# Serine acetyltransferase and a minibinder: substitutions at the interface

Target, serine acetyltransferase: MFENIRADLRAYAGDWGAQGFWVMVVYRFGRWRYGVRPALLRKLFSFIYKVLFKLVQIVTGIELPCEVVVGRNFVIDHFGGIVISGYAQFGDDCRIRNGVVVGLKNVSEPIAPVMGNNVDIGAGAKVLGNIRIGNNVVIGANAVVLIDVPDDSVAVGVPATIKKRKYAESREFS
Starting minibinder, the first reference: ETYEEAKKRAEEAQKELAKFRQENGYSFDDFDPPDGFDFDEQDKLEERVREAFEKVNELEYKIQNQ

Structure prediction before any mutation:
């Protein structure tokens, strides 16, 4: 738990006041309590988690339940209007922003998007349904993504269309 | 394993995780999980989903870069 929280703080550039960081603290606590051996103690921590989750959700407008699978360095920029379904999964180095919804397309099918590594989701984007998002994907602001997105792609628009992500060769002075 | 087989396996892995949660009474709205809920099995099913989707990504990349 604390190693994960320390790594999260580094992903937030040491800004322990960031709303997304405190959401991650509560998320990591929620996942950690699954492993608590004495059932009575786990029930106590589950109650504490319930209170913390509701408080953070209300204060920040960020809903990230501990059932969501997230990798390392999950960064939430800004706050408000963020709803992530517990059925969703993220790889490492993913970034989301205010107004992002990742969830079910159909309530009768309890399946949400599964995302790879280094997925960058722009503000207000909706990523919905039984879809796969690959690695190194950029989802444009306010995009509505209802189809699979391959590796190294950009998804933009309503409904989103897929374009190959163009990586300029590095021109950095070194 | 072919691309279509990998996609099918990935979909089945997702369904197995969802079914496991439903059959064992775990609701995302219930912060106090049921007595005896097998969190280790949930972790295994979650990893199976991730591994299956990673294979789909790998095969799609190979097809696109032939």
């Amino acid at each position: 738990m604390f190693e994960n929280i320390r790594a999260d703080l580094r992903a937030y550039a040491g800004d322990w006041g960031a709303q997304g960081f405190w959401v991650m603290v509560v998320y990591r606590f929620g996942r950690w309590r699954y492993g608590v051996r004495p059932a009575l103690l786990r029930k106590l921590f589950s109650f504490i988690y319930k209170v913390l989750f509701k408080l953070v959700q209300i204060v920040t407008g960020i809903e990230l339940p501990c059932e969501v699978v997230v990798g390392r360095n999950f960064v939430i920029d800004h706050f408000g209007g963020i709803v992530i379904s517990g059925y969703a999964q993220f790889g490492d180095d993913c970034r989301i922003r205010n107004g992002v919804v990742v969830g079910l397309k159909n309530v009768s099918e309890p399946i949400a998007p599964v995302m790879g590594n280094n997925v960058d989701i722009g503000a207000g984007a909706k990523v919905l349904g039984n879809i796969r998002i690959g690695n190194n994907v950029v989802i444009g602001a306010n995009a509505v993504v209802l189809i699979d997105v391959p590796d190294d792609s950009v998804a933009v628009g309503v409904p989103a269309t897929i374009k190959k992500r163009k990586y300029a060769e590095s021109r950095e002075f070194s | 394993e072919t691309y279509e087989e990998a996609k099918k396996r990935a979909e089945e892995a997702q369904k197995e995780l969802a079914k496991f949660r439903q059959e064992n009474g775990y609701s995302f709205d219930d912060f106090d999980p049921p007595d005896g809920f097998d969190f280790d099995e949930q972790d295994k099913l979650e990893e199976r989903v991730r591994e299956a989707f990673e294979k789909v990504n790998e095969l799609e990349y190979k097809i696109q870069n032939q």

The structures and the changes in binding described here were computed by a model; none of them was measured.

1. The first design carried p.Arg21Gln + p.Pro33Lys. In the reference, the binder's Arg21, on helix 1, made marginal contact with the target's Glu67, Gly86 and Tyr87, and loop residue Pro33 lay near the target's Arg33, Lys43 and Ser46. With both substitutions applied, contact with the target was predicted to weaken, so the reference stayed. The model settled on no reliable placement, so no new contacts could be read. Lysine at 33 would have brought positive charge towards target Arg33 and Lys43, a possible reason.

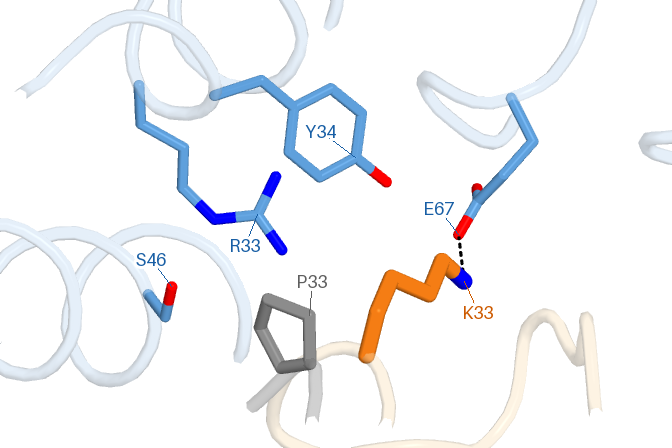
Close-up of p.Pro33Lys near the target's Arg33, Tyr34, Ser46 and Glu67, with the old side chain gray, the new one orange and the target blue. Throughout, dashed lines are the polar contacts of just the one model drawn; the description keeps to bonds found in a majority of the models.

2. The next design combined p.Arg21Lys + p.Phe31Asp. Arg21 was the same peripheral residue. Phe31, in the binder's loop, lay against the target's Tyr49, Lys50 and Phe53, while its backbone hydrogen-bonded to target Arg33. Predicted annotation for the pair: affinity-reducing. The reference was kept, and again the pose was unreliable. Aspartate is small and charged, so it probably could not replace the aromatic ring's contacts, though the pair was not separated.

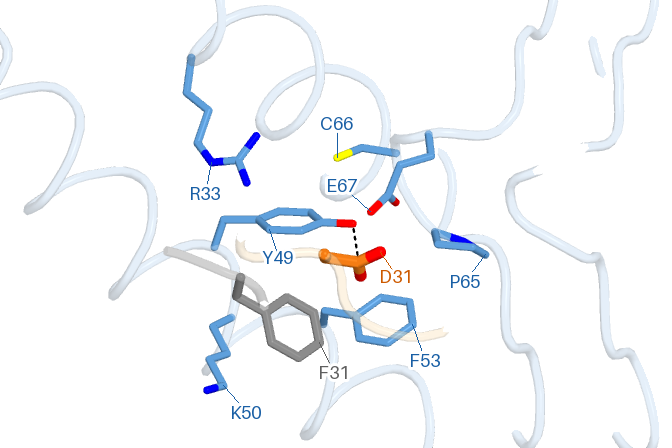
Close-up of p.Phe31Asp near the target's Arg33, Tyr49, Lys50 and Phe53.

3. Two helix 2 residues changed together in p.Gln42Trp + p.Phe53Glu. Gln42 only grazed the target's Tyr34, whereas Phe53 sat against target Val114 and Arg132. If tested, this design was expected to come out behind the reference, which therefore stood. No dependable pose showed where the new side chains went. Glutamate could in principle attract Arg132, but its charge suits Val114 poorly, which may have counted against it.

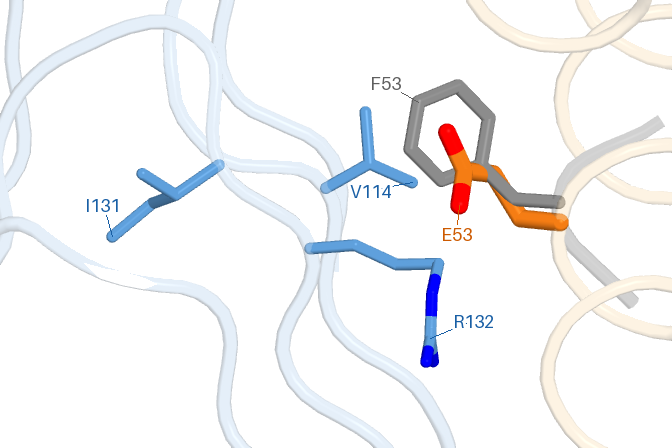
Close-up of p.Phe53Glu near the target's Val114, Ile131 and Arg132.

4. This design paired p.Phe28Gly + p.Val56Ala. Loop residue Phe28 covered the target's Glu67, Gly86 and Tyr87; Val56, on helix 2, rested on target Arg132. Once both were introduced, the modelled binder became neither tighter nor weaker, and the reference was retained. Gly28 and Ala56 kept only slight contact with Glu67 and Arg132. Elsewhere, the binder's Lys7 formed a salt bridge with target Asp148, Gln14 reached Val114 and Lys15 reached Ile111. These gains may have offset the lost bulk.

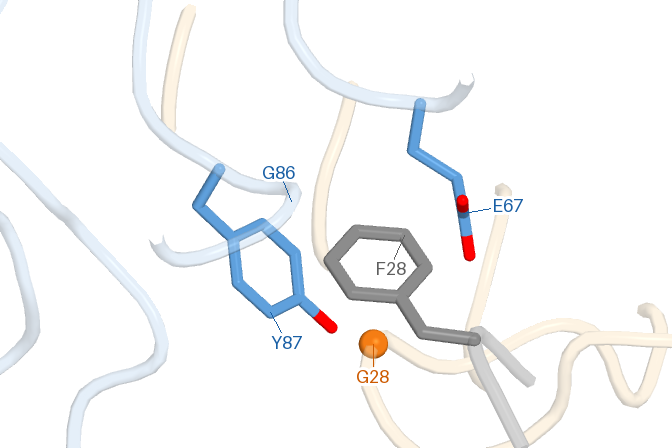
Close-up of p.Phe28Gly near the target's Glu67, Gly86 and Tyr87.

5. Here p.Phe53Leu stood alone, replacing the helix 2 aromatic that contacted the target's Val114 and Arg132. Within the binding region, this substitution was predicted to disfavor binding strongly, and the reference did not change. No trustworthy placement emerged for Leu53. Leucine is nonpolar too, but it is smaller and has no ring, so lost size or aromaticity is the likely reason.

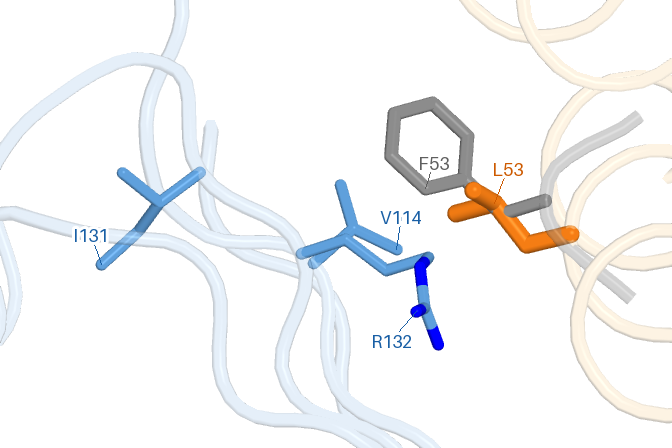
Close-up of p.Phe53Leu near the target's Val114, Ile131 and Arg132.

6. Three substitutions came together: p.Gly25Leu + p.Asp29Lys + p.Gln64Leu. Gly25, at the end of helix 1, and Asp29, in the loop, had no steady target contact; Gln64, on helix 2, grazed target Pro150. When they were applied, contact with the target was predicted to weaken, and the reference remained. Leu64 did settle against Pro150, but Leu25 and Lys29 found no steady partner. The binder's Tyr26 lost its hydrogen bond to target Glu67, while Arg21 gained hydrogen bonds to the backbone of Glu67 and Gly86 but sat near the like-charged Arg31. These mixed contacts do not explain the result.

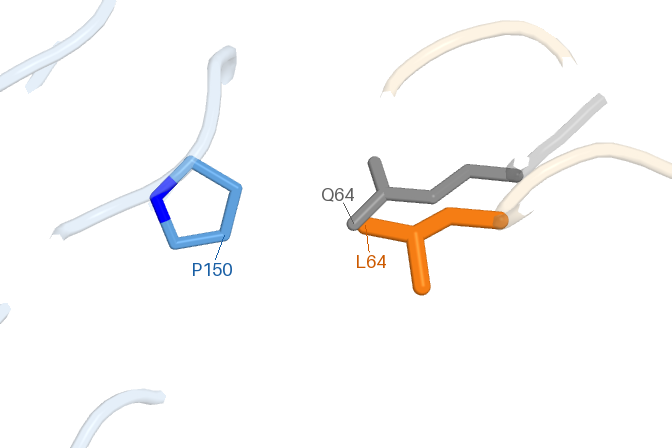
Close-up of p.Gln64Leu near the target's Pro150.

7. The next design joined p.Gly25Leu + p.Phe39Pro. Gly25 again started without steady contact, and Phe39, at the start of helix 2, lay against the target's Tyr34 and Arg42. Predicted annotation for the pair: affinity-enhancing. It became the new reference. Leu25 now met Tyr34, and Pro39 kept Tyr34 but not Arg42. Binder Tyr26 lost its hydrogen bonds to Tyr34 and Glu67. Added nonpolar surface at 25 may have helped, but the pair's contributions cannot be divided.

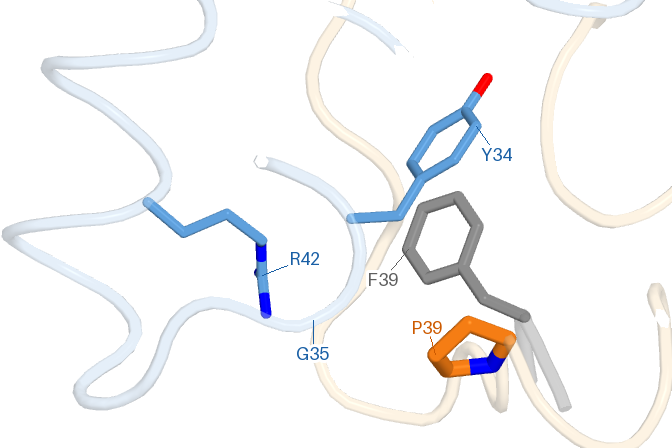
Close-up of p.Phe39Pro near the target's Tyr34, Gly35 and Arg42.

8. On that reference, p.Asp32Tyr + p.Phe53Met was tried. Loop residue Asp32 formed salt bridges with the target's Arg42 and Lys43 and a hydrogen bond with Ser46; Phe53 still contacted Val114 and Arg132. If tested, the design was expected to come out level with the reference, which was kept. Tyr32 lay against target Ser46, Phe47 and Lys50, and Met53 retained both of Phe53's contacts. Tyrosine's larger surface may have compensated for the lost charge.

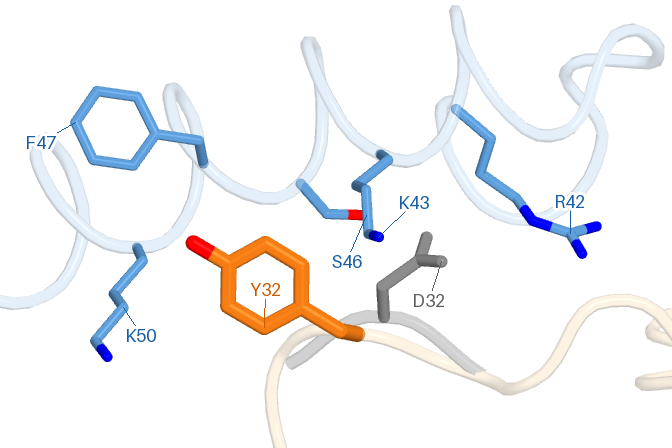
Close-up of p.Asp32Tyr near the target's Arg42, Lys43, Ser46, Phe47 and Lys50.

9. This design held p.Gln22Glu + p.Phe31Leu + p.Phe37Tyr. Gln22, on helix 1, hydrogen-bonded to target Tyr87; Phe31 contacted Tyr49, Lys50 and Phe53; loop residue Phe37 lay on Tyr34. Once all three were introduced, the modelled binder became a much weaker one, so the reference stayed. Glu22 lost the hydrogen bond, Leu31 touched only Phe47 and Lys50, and Tyr37 held its place on Tyr34. The smaller, non-aromatic Leu31 is a plausible contributor, but nothing isolates it.

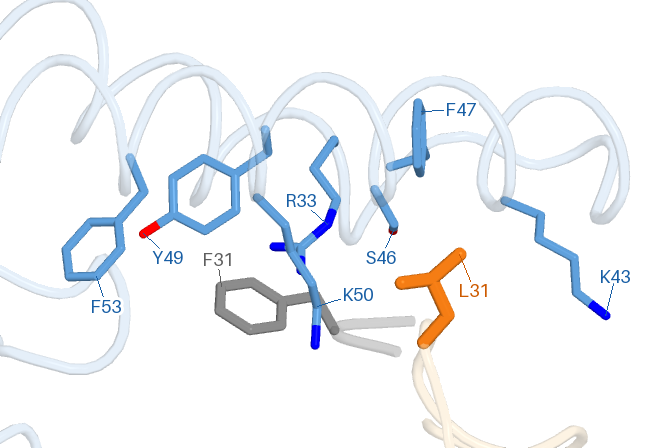
Close-up of p.Phe31Leu near the target's Arg33, Ser46, Phe47, Tyr49, Lys50 and Phe53.

10. A single substitution, p.Arg21Met, followed on helix 1. In this reference, Arg21 lay along target Glu67 and hydrogen-bonded to the backbone of Glu67 and Gly86, but its positive charge sat close to the target's Arg31. Within the binding region, the change was predicted to favor binding, and it was carried forward as the new reference. Met21 contacted Glu67 and Tyr87 without those hydrogen bonds. Relief from the like charge of Arg31 probably helped.

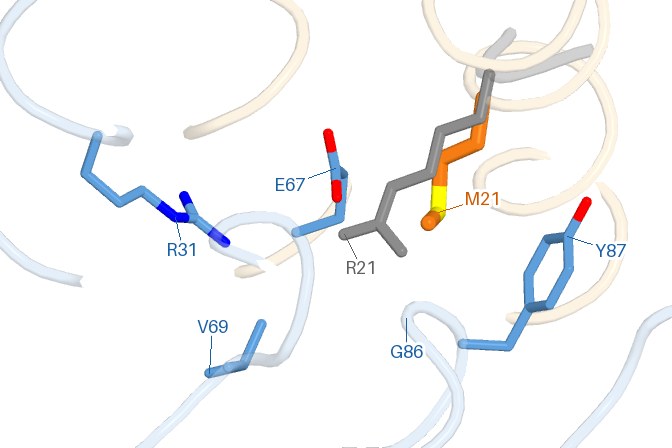
Close-up of p.Arg21Met near the target's Arg31, Glu67, Val69, Gly86 and Tyr87.

11. Then p.Asp32His was tested alone. Asp32 still bridged to the target's Arg42 and Lys43 and hydrogen-bonded to Ser46. With histidine applied, contact with the target was predicted to weaken, and the reference held. His32 kept only Lys43, and binder Phe31 lost its contacts with Tyr49 and Phe53. Losing a negative charge beside two positive ones is the likely reason; unlike the earlier tyrosine, histidine gained no new neighbors in exchange.

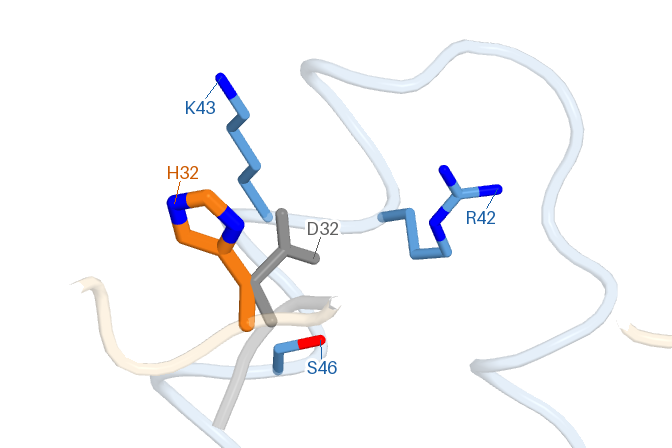
Close-up of p.Asp32His near the target's Arg42, Lys43 and Ser46.

12. This design combined p.Phe28Gly + p.Gln42Leu + p.Val56Ala. By now Phe28 had no steady target contact, Gln42 only skimmed target Arg31 and Tyr34, and Val56 rested on Arg132. Predicted annotation for the trio: affinity-enhancing. It became the new reference. Leu42 lay firmly against Tyr34, Ala56 kept a trace of Arg132, and binder Glu11 gained a hydrogen bond to target Asn130. Nonpolar Leu42 is a reasonable candidate, since the other two changes had come out level on the starting design, but that background differed.

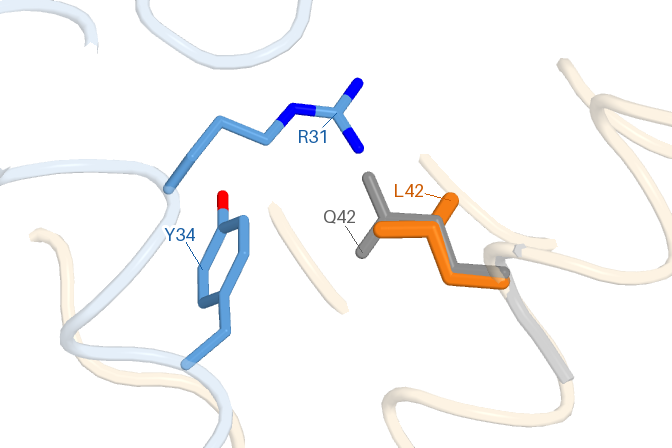
Close-up of p.Gln42Leu near the target's Arg31 and Tyr34.

13. Next came p.Glu11Leu on helix 1. Glu11 hydrogen-bonded to target Asn130 but lay close to the like-charged Glu109. If tested, the design was expected to come out level with the reference, which was retained. Leu11 had only slight contact with Asn130. Losing the hydrogen bond and losing the charge clash may have cancelled out.

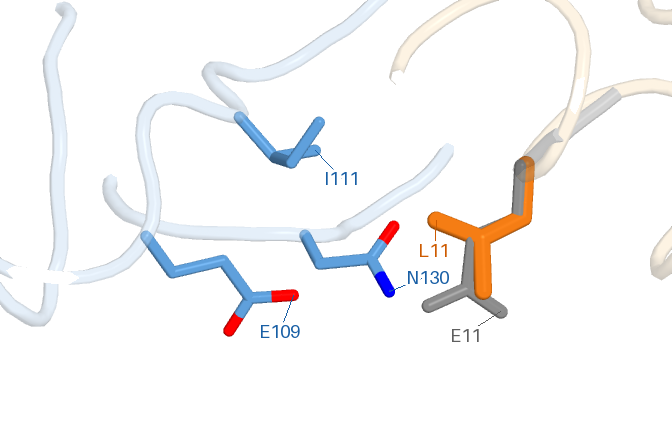
Close-up of p.Glu11Leu near the target's Glu109, Ile111 and Asn130.

14. In the loop, p.Asp30Gly removed a side chain that formed a salt bridge with target Lys43. Once it was introduced, the modelled binder became neither tighter nor weaker, and the reference stayed. Gly30 merely skimmed target Glu67, while neighboring Asp29 formed a salt bridge with Lys50. That replacement charge pairing may explain the balance, even though Asp32 lost its links to Arg42 and Ser46.

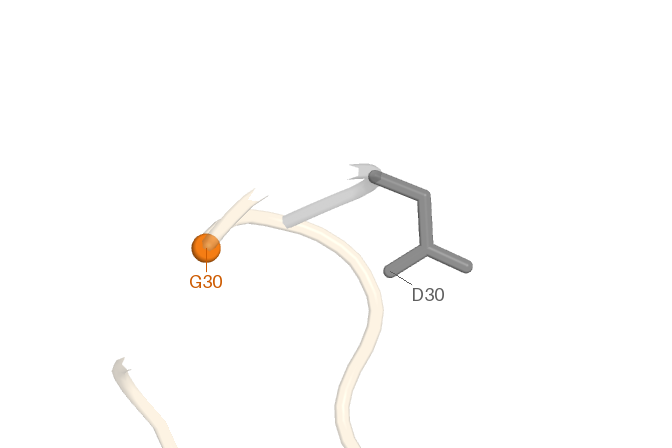
Close-up of p.Asp30Gly, with the old binder laid onto the new pose and no target residue close enough to be drawn.

15. Two contact residues changed in p.Met21Lys + p.Phe31Asp. Met21 lay on the target's Glu67 and Tyr87, and Phe31 on Tyr49, Lys50 and Phe53. Within the binding region, the pair was predicted to disfavor binding strongly, leaving the reference in place. Lys21 hydrogen-bonded to the backbone of Glu67 and Gly86, but Asp31 kept only its own backbone's hydrogen bond to Arg33. The lost aromatic contacts at 31 are a likely, though not isolated, cause.

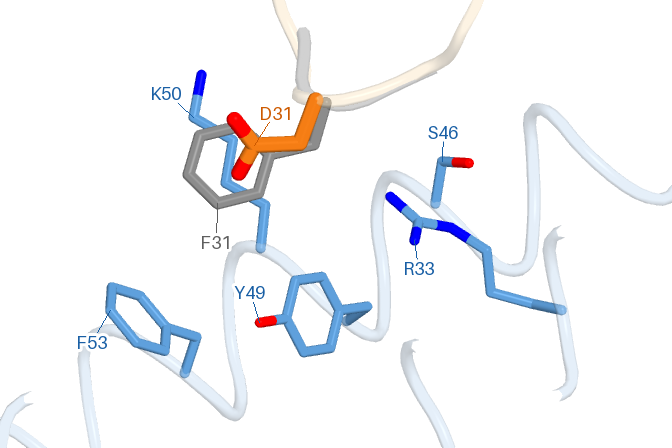
Close-up of p.Phe31Asp near the target's Arg33, Ser46, Tyr49, Lys50 and Phe53.

16. This design carried p.Glu11Gln + p.Pro33Gln + p.Phe53Leu. Glu11 held target Asn130, Pro33 lay on Tyr34 and Arg42, and Phe53 touched Val114, Met115, Gly116 and Arg132. With all three applied, contact with the target was predicted to weaken greatly, and the reference was kept. Gln11 had no steady contact, Gln33 kept Arg42 and hydrogen-bonded to Tyr34's backbone, and Leu53 reached only Val114 and Arg132. Leucine's smaller size again fits, without proving its share.

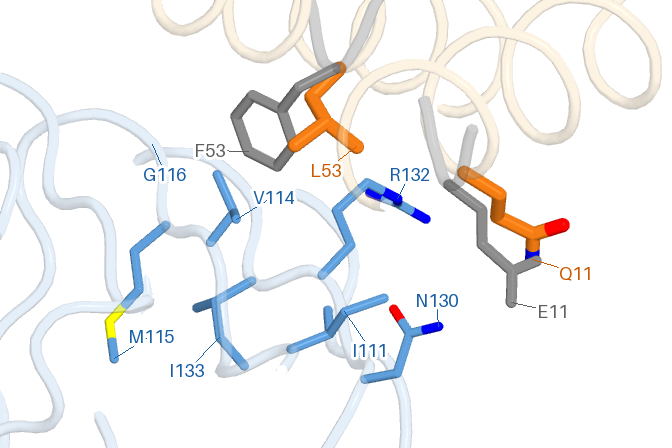
Close-up of p.Phe53Leu and p.Glu11Gln near the target's Val114, Met115, Gly116, Asn130 and Arg132.

17. The next pair was p.Lys15Arg + p.Asp30Gly. Lys15, on helix 1, lay on target Ile111, and Asp30 paired with Lys43. Predicted annotation for the pair: affinity-neutral. The reference did not change. Arg15 stayed on Ile111, Gly30 only skimmed Glu67, and Asp29 again bridged to Lys50. Arginine keeps lysine's positive charge, which may be why the swap was tolerated.

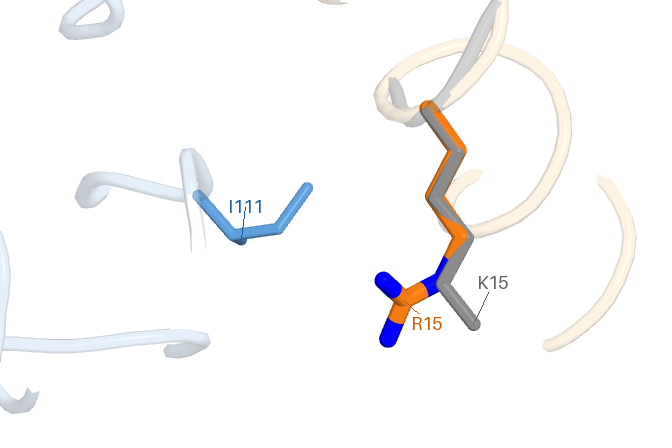
Close-up of p.Lys15Arg near the target's Ile111.

18. Last came p.Gln14Glu + p.Leu25Val + p.Pro34Arg. Gln14 hydrogen-bonded to the backbone of target Ala112 and lay on Val114; Leu25 contacted Tyr34 and Glu67; loop residue Pro34 grazed Arg42. If tested, the design was expected to come out far behind the reference, which stood. Glu14 gained a salt bridge with Arg132 but lost the Ala112 hydrogen bond, Val25 kept only Glu67, and Arg34 had no steady contact. Valine's shorter side chain may have cost the Tyr34 contact, but the three effects cannot be separated.

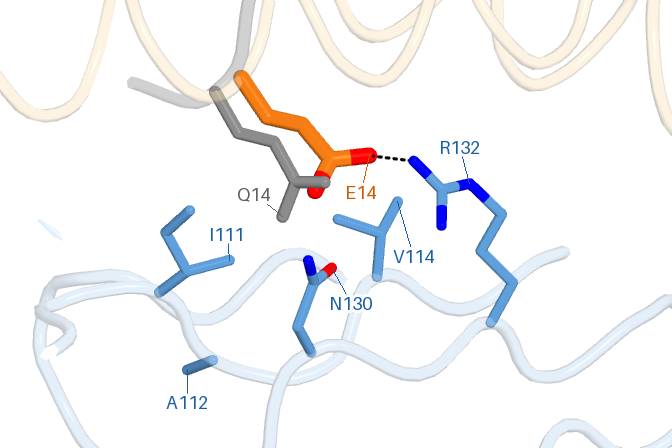
Close-up of p.Gln14Glu near the target's Ala112, Val114, Asn130 and Arg132.

The best design overall was therefore the reference set in paragraph 12, which carried p.Arg21Met + p.Gly25Leu + p.Phe28Gly + p.Phe39Pro + p.Gln42Leu + p.Val56Ala. It was predicted to bind far more strongly than the starting minibinder.

Final minibinder: ETYEEAKKRAEEAQKELAKFMQENLYSGDDFDPPDGFDPDELDKLEERVREAFEKANELEYKIQNQ

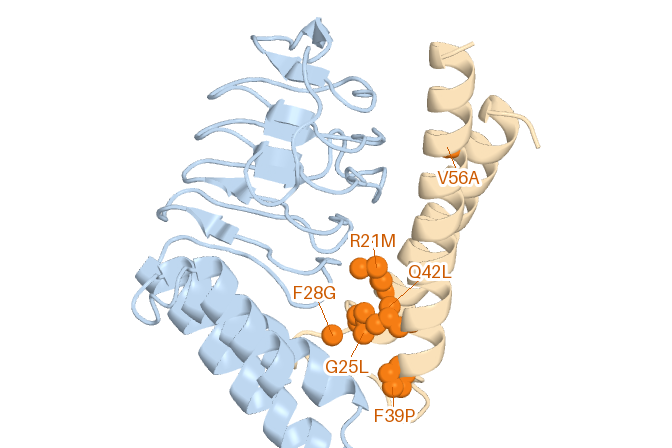
The whole final complex, with the target pale blue, the binder pale orange and the side chains that differ from the start shown as orange spheres.

What this target wants from a binder, as far as the predictions go, is a nonpolar core framed by well-placed acids. At binder position 53, facing the target's Val114 and Arg132, they favor a large nonpolar side chain: phenylalanine was best supported, methionine came out level alongside another change, and leucine alone was far worse. Position 31 favors phenylalanine against Tyr49, Lys50 and Phe53; aspartate and leucine appeared there only in losing combinations.

Around the target's Tyr34, leucine at 25 and 42 appeared in improved designs, though never alone. At 21, methionine was favored over arginine, whose charge sat near Arg31. At 32, aspartate suits Arg42 and Lys43; histidine alone was worse, while tyrosine was level in a pair. Glu46 and Glu60 faced Arg31 and Arg132 in the final model, but neither was varied.

Positions 11 and 30 look more forgiving, since leucine and glycine there came out level, as did arginine at 15 in a pair. The predictions advise against shrinking or charging position 53, and against placing positive charge near Arg31. They also suggest caution in replacing Phe31 or Pro33, whose substitutions all came in losing combinations.